The target is a type II toxin-antitoxin system VapC family toxin from Burkholderiales.

Target sequence: MNKKAAKTAGVLPASSVPASSTPALNVVDSCGWLEYLAGGKNASFFEAALLDTAHLIVPSLCIYEVGKHMIRHSGMAAAEEVLQFMRQGRIVALTDEQLLQAAQTSHAHQLAMADAIIWQTAQILHARLLTQDAGLKDMPAVQYTVKT

Starting minibinder: MEEFEKLSEKDKKRYREELKELLRELAELYDKFRGEGNEEAAQEAKKAFLEVMVPHYRVSESDEDLKEVRELLREI

Computed backbone of the complex, before any changes:
Amino acid sequence: MNKKAAKTAGVLPASSVPASSTPALNVVDSCGWLEYLAGGKNASFFEAALLDTAHLIVPSLCIYEVGKHMIRHSGMAAAEEVLQFMRQGRIVALTDEQLLQAAQTSHAHQLAMADAIIWQTAQILHARLLTQDAGLKDMPAVQYTVKT
Amino acid sequence: MEEFEKLSEKDKKRYREELKELLRELAELYDKFRGEGNEEAAQEAKKAFLEVMVPHYRVSESDEDLKEVRELLREI
């Protein structure tokens, strides 16, 4: 009842102060996980996001891609250890509607299926995506480092 | 890693054991701080655990050691 409704068109001022004071959520794509796990030259680019597990979003597809690599090159025990690391973040699977959205993203931006699903996961959760995959470098909310 | 590979086999074994012992100590610190209600210190211990886990993974030659570290991580 007491409504103060109204005021003013609520049009915000141009001063666009960032509205969020919440620490950013992060997604690291599969190649970034592998770079960090291997201690590669770009590992430091991914490290802060991976160690800040309270703000780490893990797309479920990254489990498959990183897990497949680990099984092939280091064995199942290593893959299970990495899965337990990934569980320290928040594992997210897309819904059926969100997967269809990712398919549209893949089509519109000519992204591989995995890239589209991973980027779409970051978008839905308002997370930034860290990557060294040049195919993603021009997408919104992407922090990119060149692969060396 | 190049420095690790230059170590003698005795020193490599010692290094692996030191990393594993450090991982156990960090897991114990996590439990201690969580039990005291000190969430910030618990999260710092967990962050340090993850920092040590990756070098341990890179030098480990034992599925059993990896299983042990995985079980420690499951507890935190």

All structures and binding outcomes here are computational predictions, and none has been measured.

Q: What does L66→I + L73→I do to the starting binder?

A: Predicted affinity is lower. In binder helix 4, L66 rests on target A77 and A78, and L73 on target Q84, F85 and Q88. Isoleucine branches nearer the backbone and may fit less well, but the mutant cannot be placed reliably. The starting design remains the current lead.

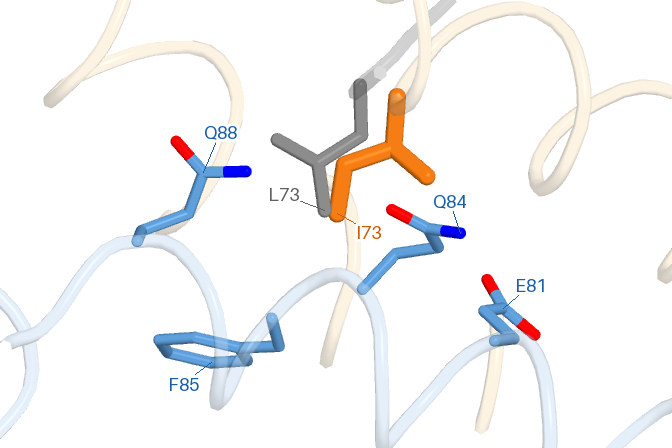
L73→I near target Q84, F85 and Q88, with the old side chain gray, the new one orange and target residues blue. In every panel, a dashed line is a polar contact in that particular model; a bond that most other predictions lack is treated as absent in the text.

Q: How does R58→E + L66→F + R70→W + L73→F fare?

A: It scores far below the current lead and is dropped. The mutations reverse a helix 3 charge beside target A38, remove binder R70's salt bridge to target E80 and add bulky rings to helix 4. With no dependable model of the complex, none can be singled out.

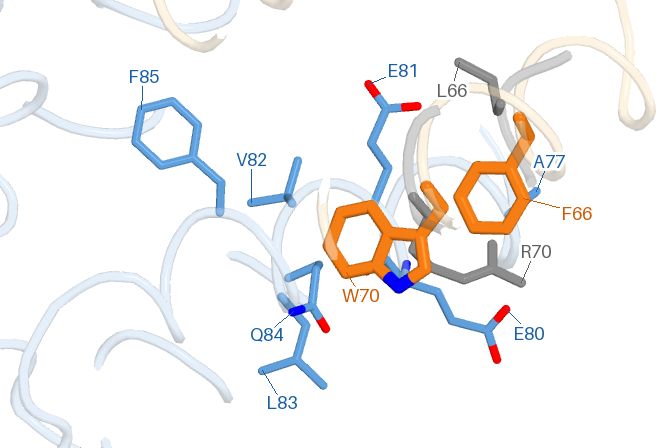
R70→W and L66→F, laid onto the earlier design's pose, near target A77, E80, E81 and Q84.

Q: What about K46→M + Y57→I + L66→I + R70→Y?

A: The set is computed to be strongly unfavorable. It gives up hydrogen bonds from binder K46 and Y57 to target Q88 and S74, along with the salt bridge to target E80. Those losses may matter, though the mutant's placement is too uncertain to tell.

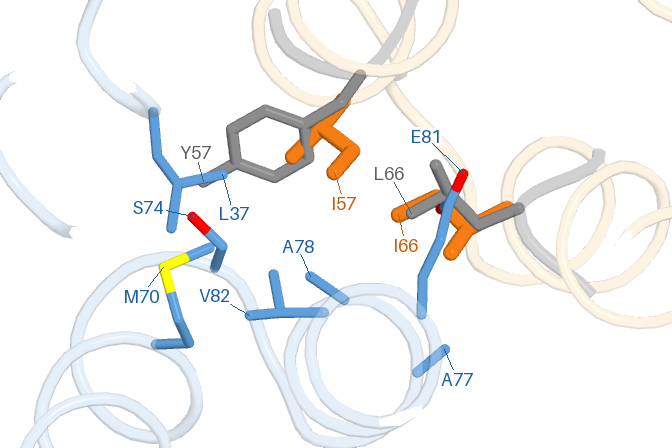
Y57→I and L66→I near target M70, S74, A77 and A78.

Q: What happens with L66→F alone?

A: Predicted affinity is much higher, and this becomes the current lead. The ring covers target A77 and A78, as leucine did, and their small side chains probably leave room for its broad face. Nearby, binder Y57 trades target M70 and S74 for E81 and V82, while binder H56 gains a hydrogen bond to target E81.

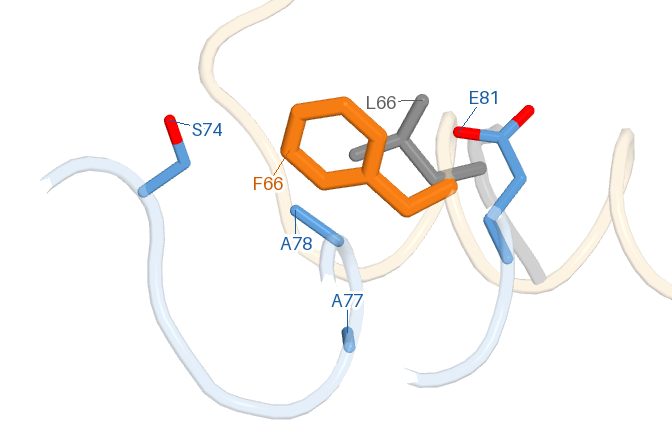
L66→F beside target A77 and A78.

Q: How does K47→Y + M53→F + F66→Y + L73→F compare?

A: It scores far below the current lead. The new rings largely keep the old partners, including target L51, F85 and A77, but the binder shifts. Its Y57 leaves target E81, and its R58 swaps a hydrogen bond to the target's A38 backbone for one to Y36. The combined bulk may disturb the fit.

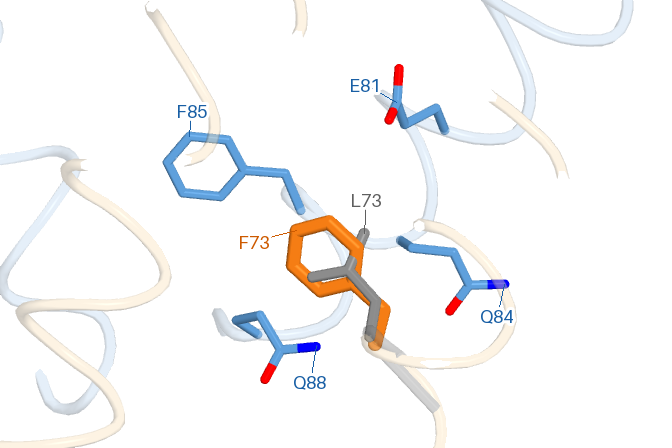
L73→F near target Q84, F85 and Q88, with the old binder laid onto the new pose.

Q: What comes of E51→M + H56→N + Y57→V + R58→V in helix 3?

A: Predicted affinity is much lower, with no trustworthy bound arrangement. In the current lead, binder Y57 lies against target L37, E81 and V82, and R58 bonds to the target's backbone. Valines offer neither that reach nor that bond, which may outweigh removing binder E51's charge near target E47.

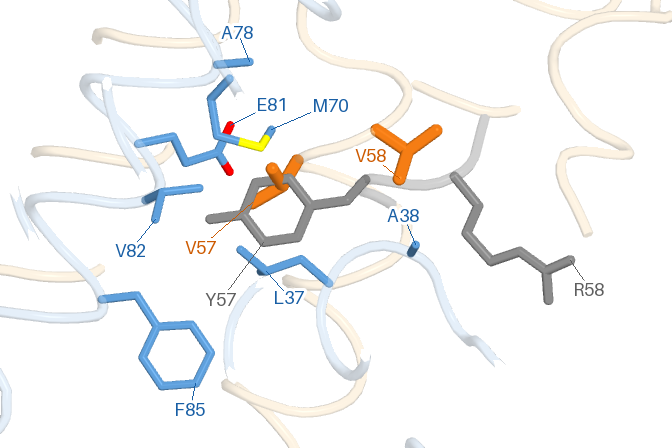
Y57→V and R58→V near target L37, A38, E81 and V82.

Q: What is the effect of L50→Y?

A: This single mutation is computed to be strongly unfavorable. Binder L50 nestles against target L51 and F85, a hydrophobic spot that may lack room for a ring tipped with a hydroxyl. That remains an inference, since the mutant does not dock convincingly.

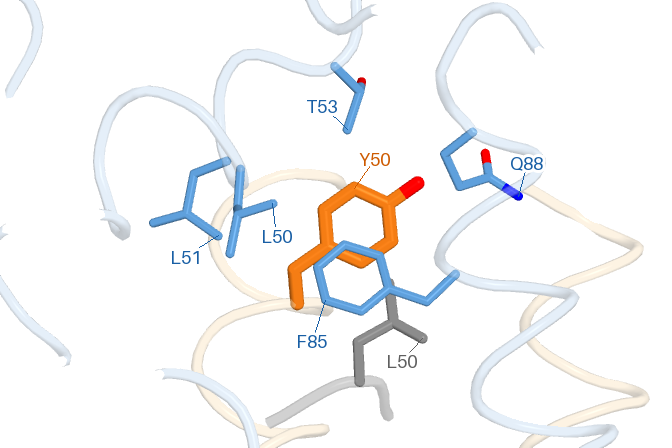
L50→Y near target L51 and F85.

Q: Where does E51→R + Y57→F land?

A: It scores above the current lead and replaces it. Binder R51 turns a likely repulsion from target E47 into a salt bridge, still touching target L51. Binder F57 keeps target L37, E81 and V82 and adds M70, mostly nonpolar neighbors that plausibly suit a ring without a hydroxyl. Either mutation, or both, could be responsible.

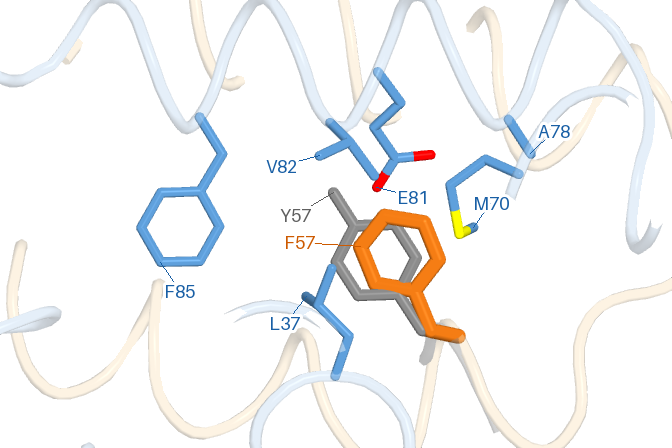
Y57→F among target L37, M70, E81 and V82.

Q: What does V54→R do?

A: Predicted affinity is lower, so valine stays. Arginine still meets target Y36, but a hydrogen bond between binder L50's backbone and that tyrosine disappears. The longer side chain may unsettle the local fit in this design.

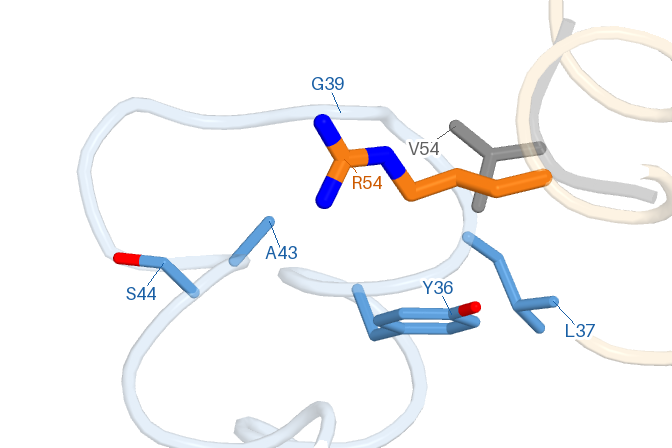
V54→R near target Y36 and L37.

Q: And E28→A, in helix 2?

A: It scores level with the current lead and is not kept. Neither side chain has a lasting contact with the target, which fits the lack of change.

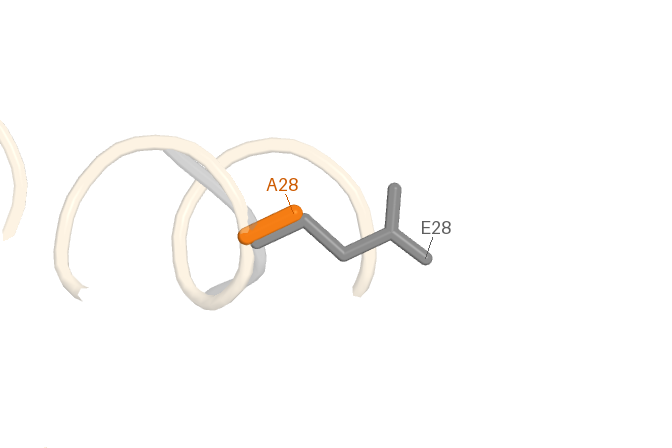
E28→A, with no target residue near enough to draw.

Q: How does E40→A + M53→A + R70→S + R74→K turn out?

A: The set is computed to be favorable and becomes the current lead. Binder S70 gives up the salt bridge to target E80 but hydrogen-bonds to the target's E81 backbone. Binder K74 keeps target Q84 without the old arginine's closeness to the like-charged target R87. Binder A53 only grazes target E81, and position 40 remains off the interface.

Elsewhere, binder V54 reaches target F85, F57 reaches target A78 and R58 bonds to the target's Y36 backbone, while binder L50 loses target Y36 and L51. Smaller side chains may let the helices settle differently, though no mutation is tested separately.

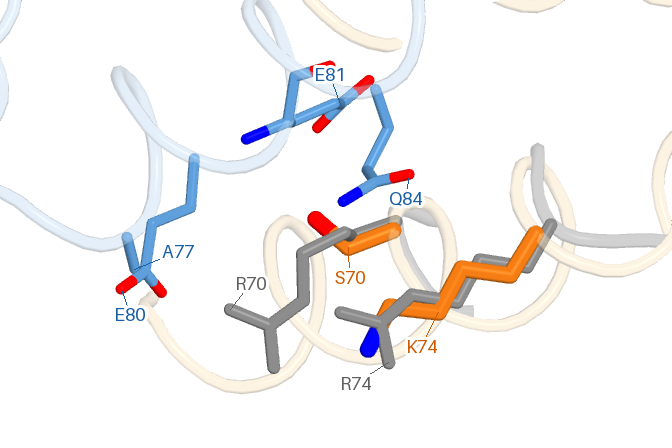
R70→S and R74→K near target E80, E81 and Q84.

Q: What follows from H56→R?

A: Predicted affinity is essentially unchanged, and histidine stays. By now binder H56 has no persistent target partner, and arginine finds none either. A new contact between binder I76 and target Q88 brings no evident benefit.

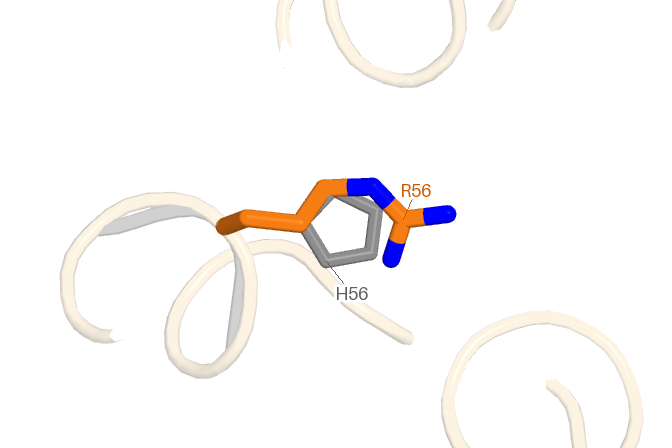
H56→R, with no target residue close enough to show.

Q: What does V54→R do in this background?

A: It scores about even with the current lead and is not adopted. Arginine leaves target F85, touches L37 and bonds to the Y36 backbone. Meanwhile binder R58 exchanges its bonds to the target's Y36 and L37 backbone for one to A38, so gains and losses may cancel.

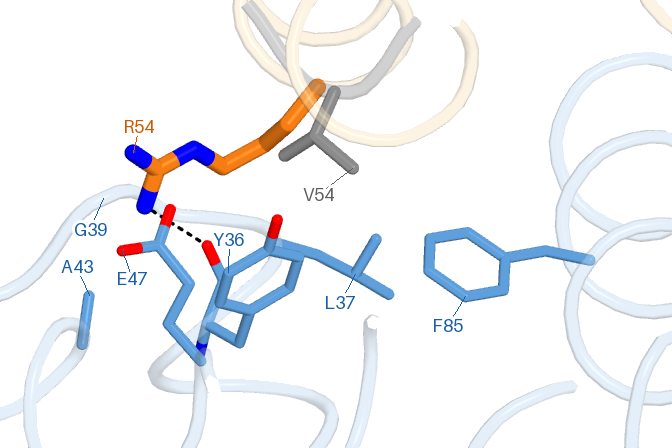
V54→R near target Y36, L37 and F85.

Q: And V54→R + H56→R together?

A: The pair is computed to be strongly unfavorable, although each was neutral alone. Binder R56 forms a salt bridge with target E81, but binder F57 loses target A78 and R58 loses its backbone bonds, which R54 no longer helps replace. The arginines together may pull this stretch of helix 3 out of position.

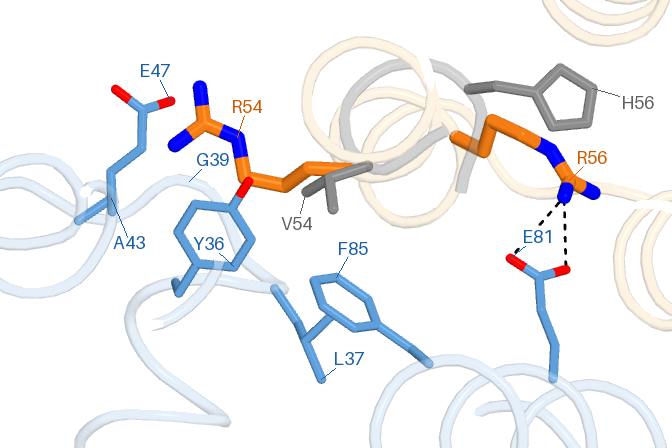
V54→R and H56→R near target Y36, L37 and E81.

Q: What about V69→I?

A: Predicted affinity holds steady, so the current lead stands. Both side chains lean on target E81, and the extra carbon finds no new partner.

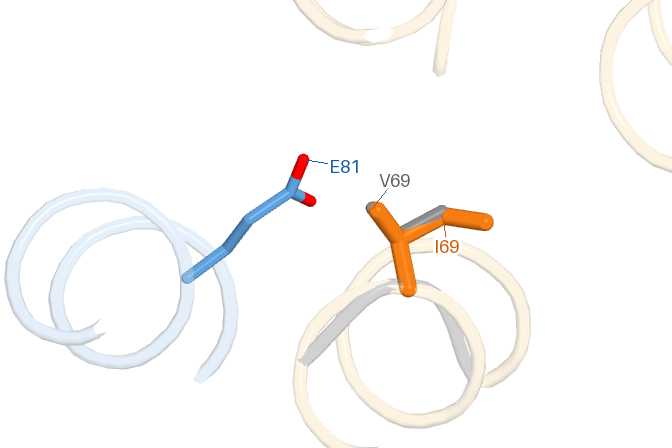
V69→I beside target E81.

Q: How does R51→K + F57→Y + F66→M + K74→R perform?

A: It scores far below the current lead. Binder Y57 hydrogen-bonds to target S74 but leaves A78, E81 and V82. Binder M66 still covers target A77 and A78, though without a ring, and neighboring K67 loses target A77. Positions 51 and 74 keep their partners, so suspicion falls on 57 and 66, without proof.

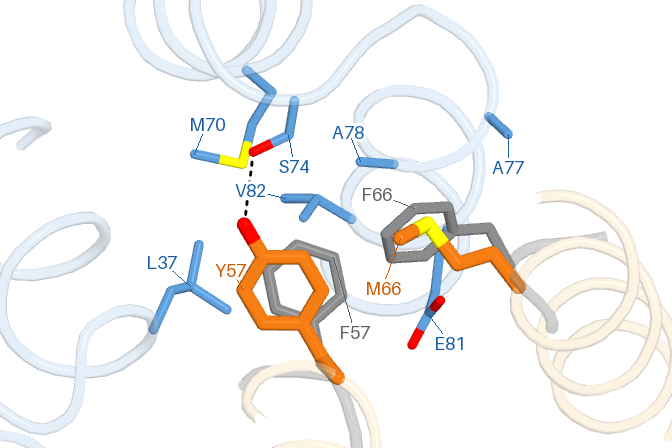
F57→Y and F66→M near target M70, S74, A77 and A78.

Q: What is the result of L50→V?

A: Predicted affinity is lower, and leucine is retained. Valine touches target F85 and L51, while binder K47 loses target L51 and binder L73 gains target Q88. These exchanges do not clearly explain the drop; the shorter, branched side chain may simply fit less snugly.

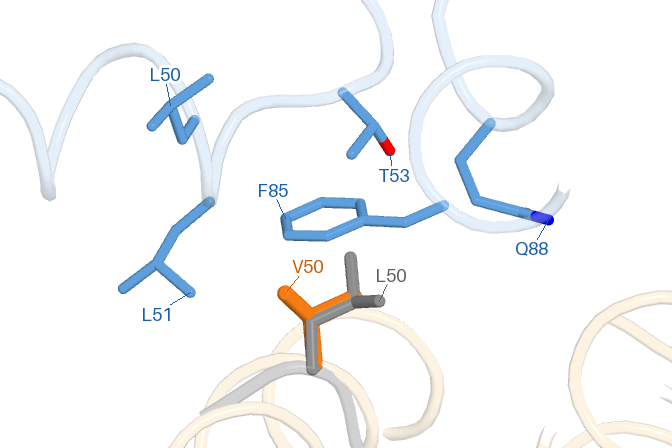
L50→V near target L51 and F85.

Q: Where does R51→N + F57→Y + R58→L + V69→R come out?

A: The combination is computed to be strongly unfavorable. Binder L58 cannot make arginine's hydrogen bonds to the target's Y36 and L37 backbone, and binder Y57 loses target M70, A78 and V82. Binder N51 still touches target L51. A new salt bridge from binder R69 to target E81 apparently fails to compensate.

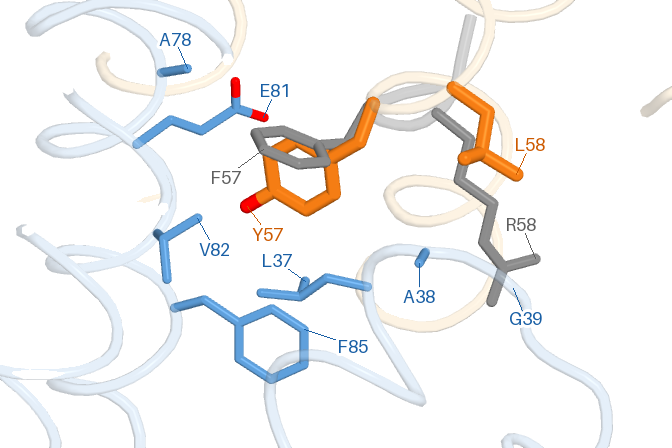
F57→Y and R58→L near target L37, A38 and E81.

Q: What does D63→P do?

A: It scores on a par with the current lead and is left out. Binder D63 touches target A77, whereas proline only brushes it, suggesting this contact contributes little.

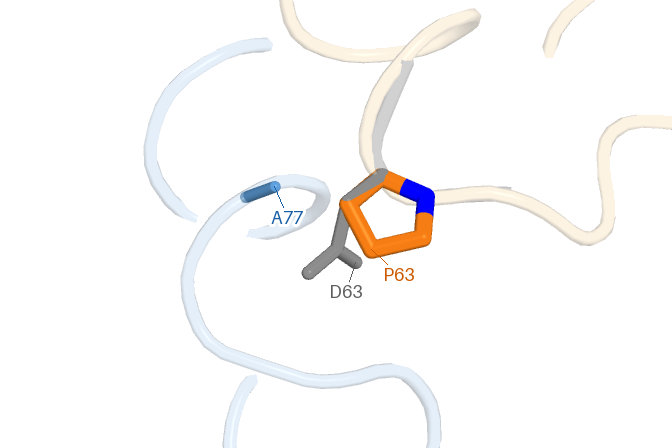
D63→P beside target A77.

Q: Which design is best overall?

A: The design carrying E40→A + E51→R + M53→A + Y57→F + L66→F + R70→S + R74→K scores far above the start, with a confidently modelled interface.

Final sequence: MEEFEKLSEKDKKRYREELKELLRELAELYDKFRGEGNEAAAQEAKKAFLRVAVPHFRVSESDEDFKEVSELLKEI

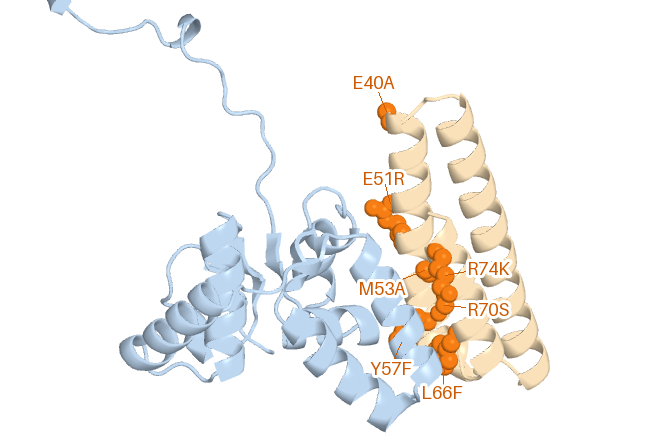
The whole final complex, with the target pale blue, the binder pale orange and side chains that differ from the start as orange spheres.

Q: What does this target want from a binder?

A: The predictions favor a largely hydrophobic face on binder helices 3 and 4. Phenylalanine at 66, over target A77 and A78, has the clearest support. The best design also places phenylalanine at 57 among target L37, M70, A78, E81 and V82, and surrounds target F85 with binder L50, V54 and L73. At 50, leucine is preferred to both tyrosine and valine.

Around that core, the favored design has binder R58 and S70 hydrogen-bonding to the target's backbone, K46 bonding to target Q88, and a small residue at 53. Arginine at 51 avoids an acid near target E47, though the salt bridge does not persist. Evidence for these choices comes from grouped mutations.

The predictions argue against installing several bulky rings at once, pairing arginines at 54 and 56, or gaining a salt bridge to target E81 at the expense of binder F57's nonpolar contacts and R58's backbone bonds.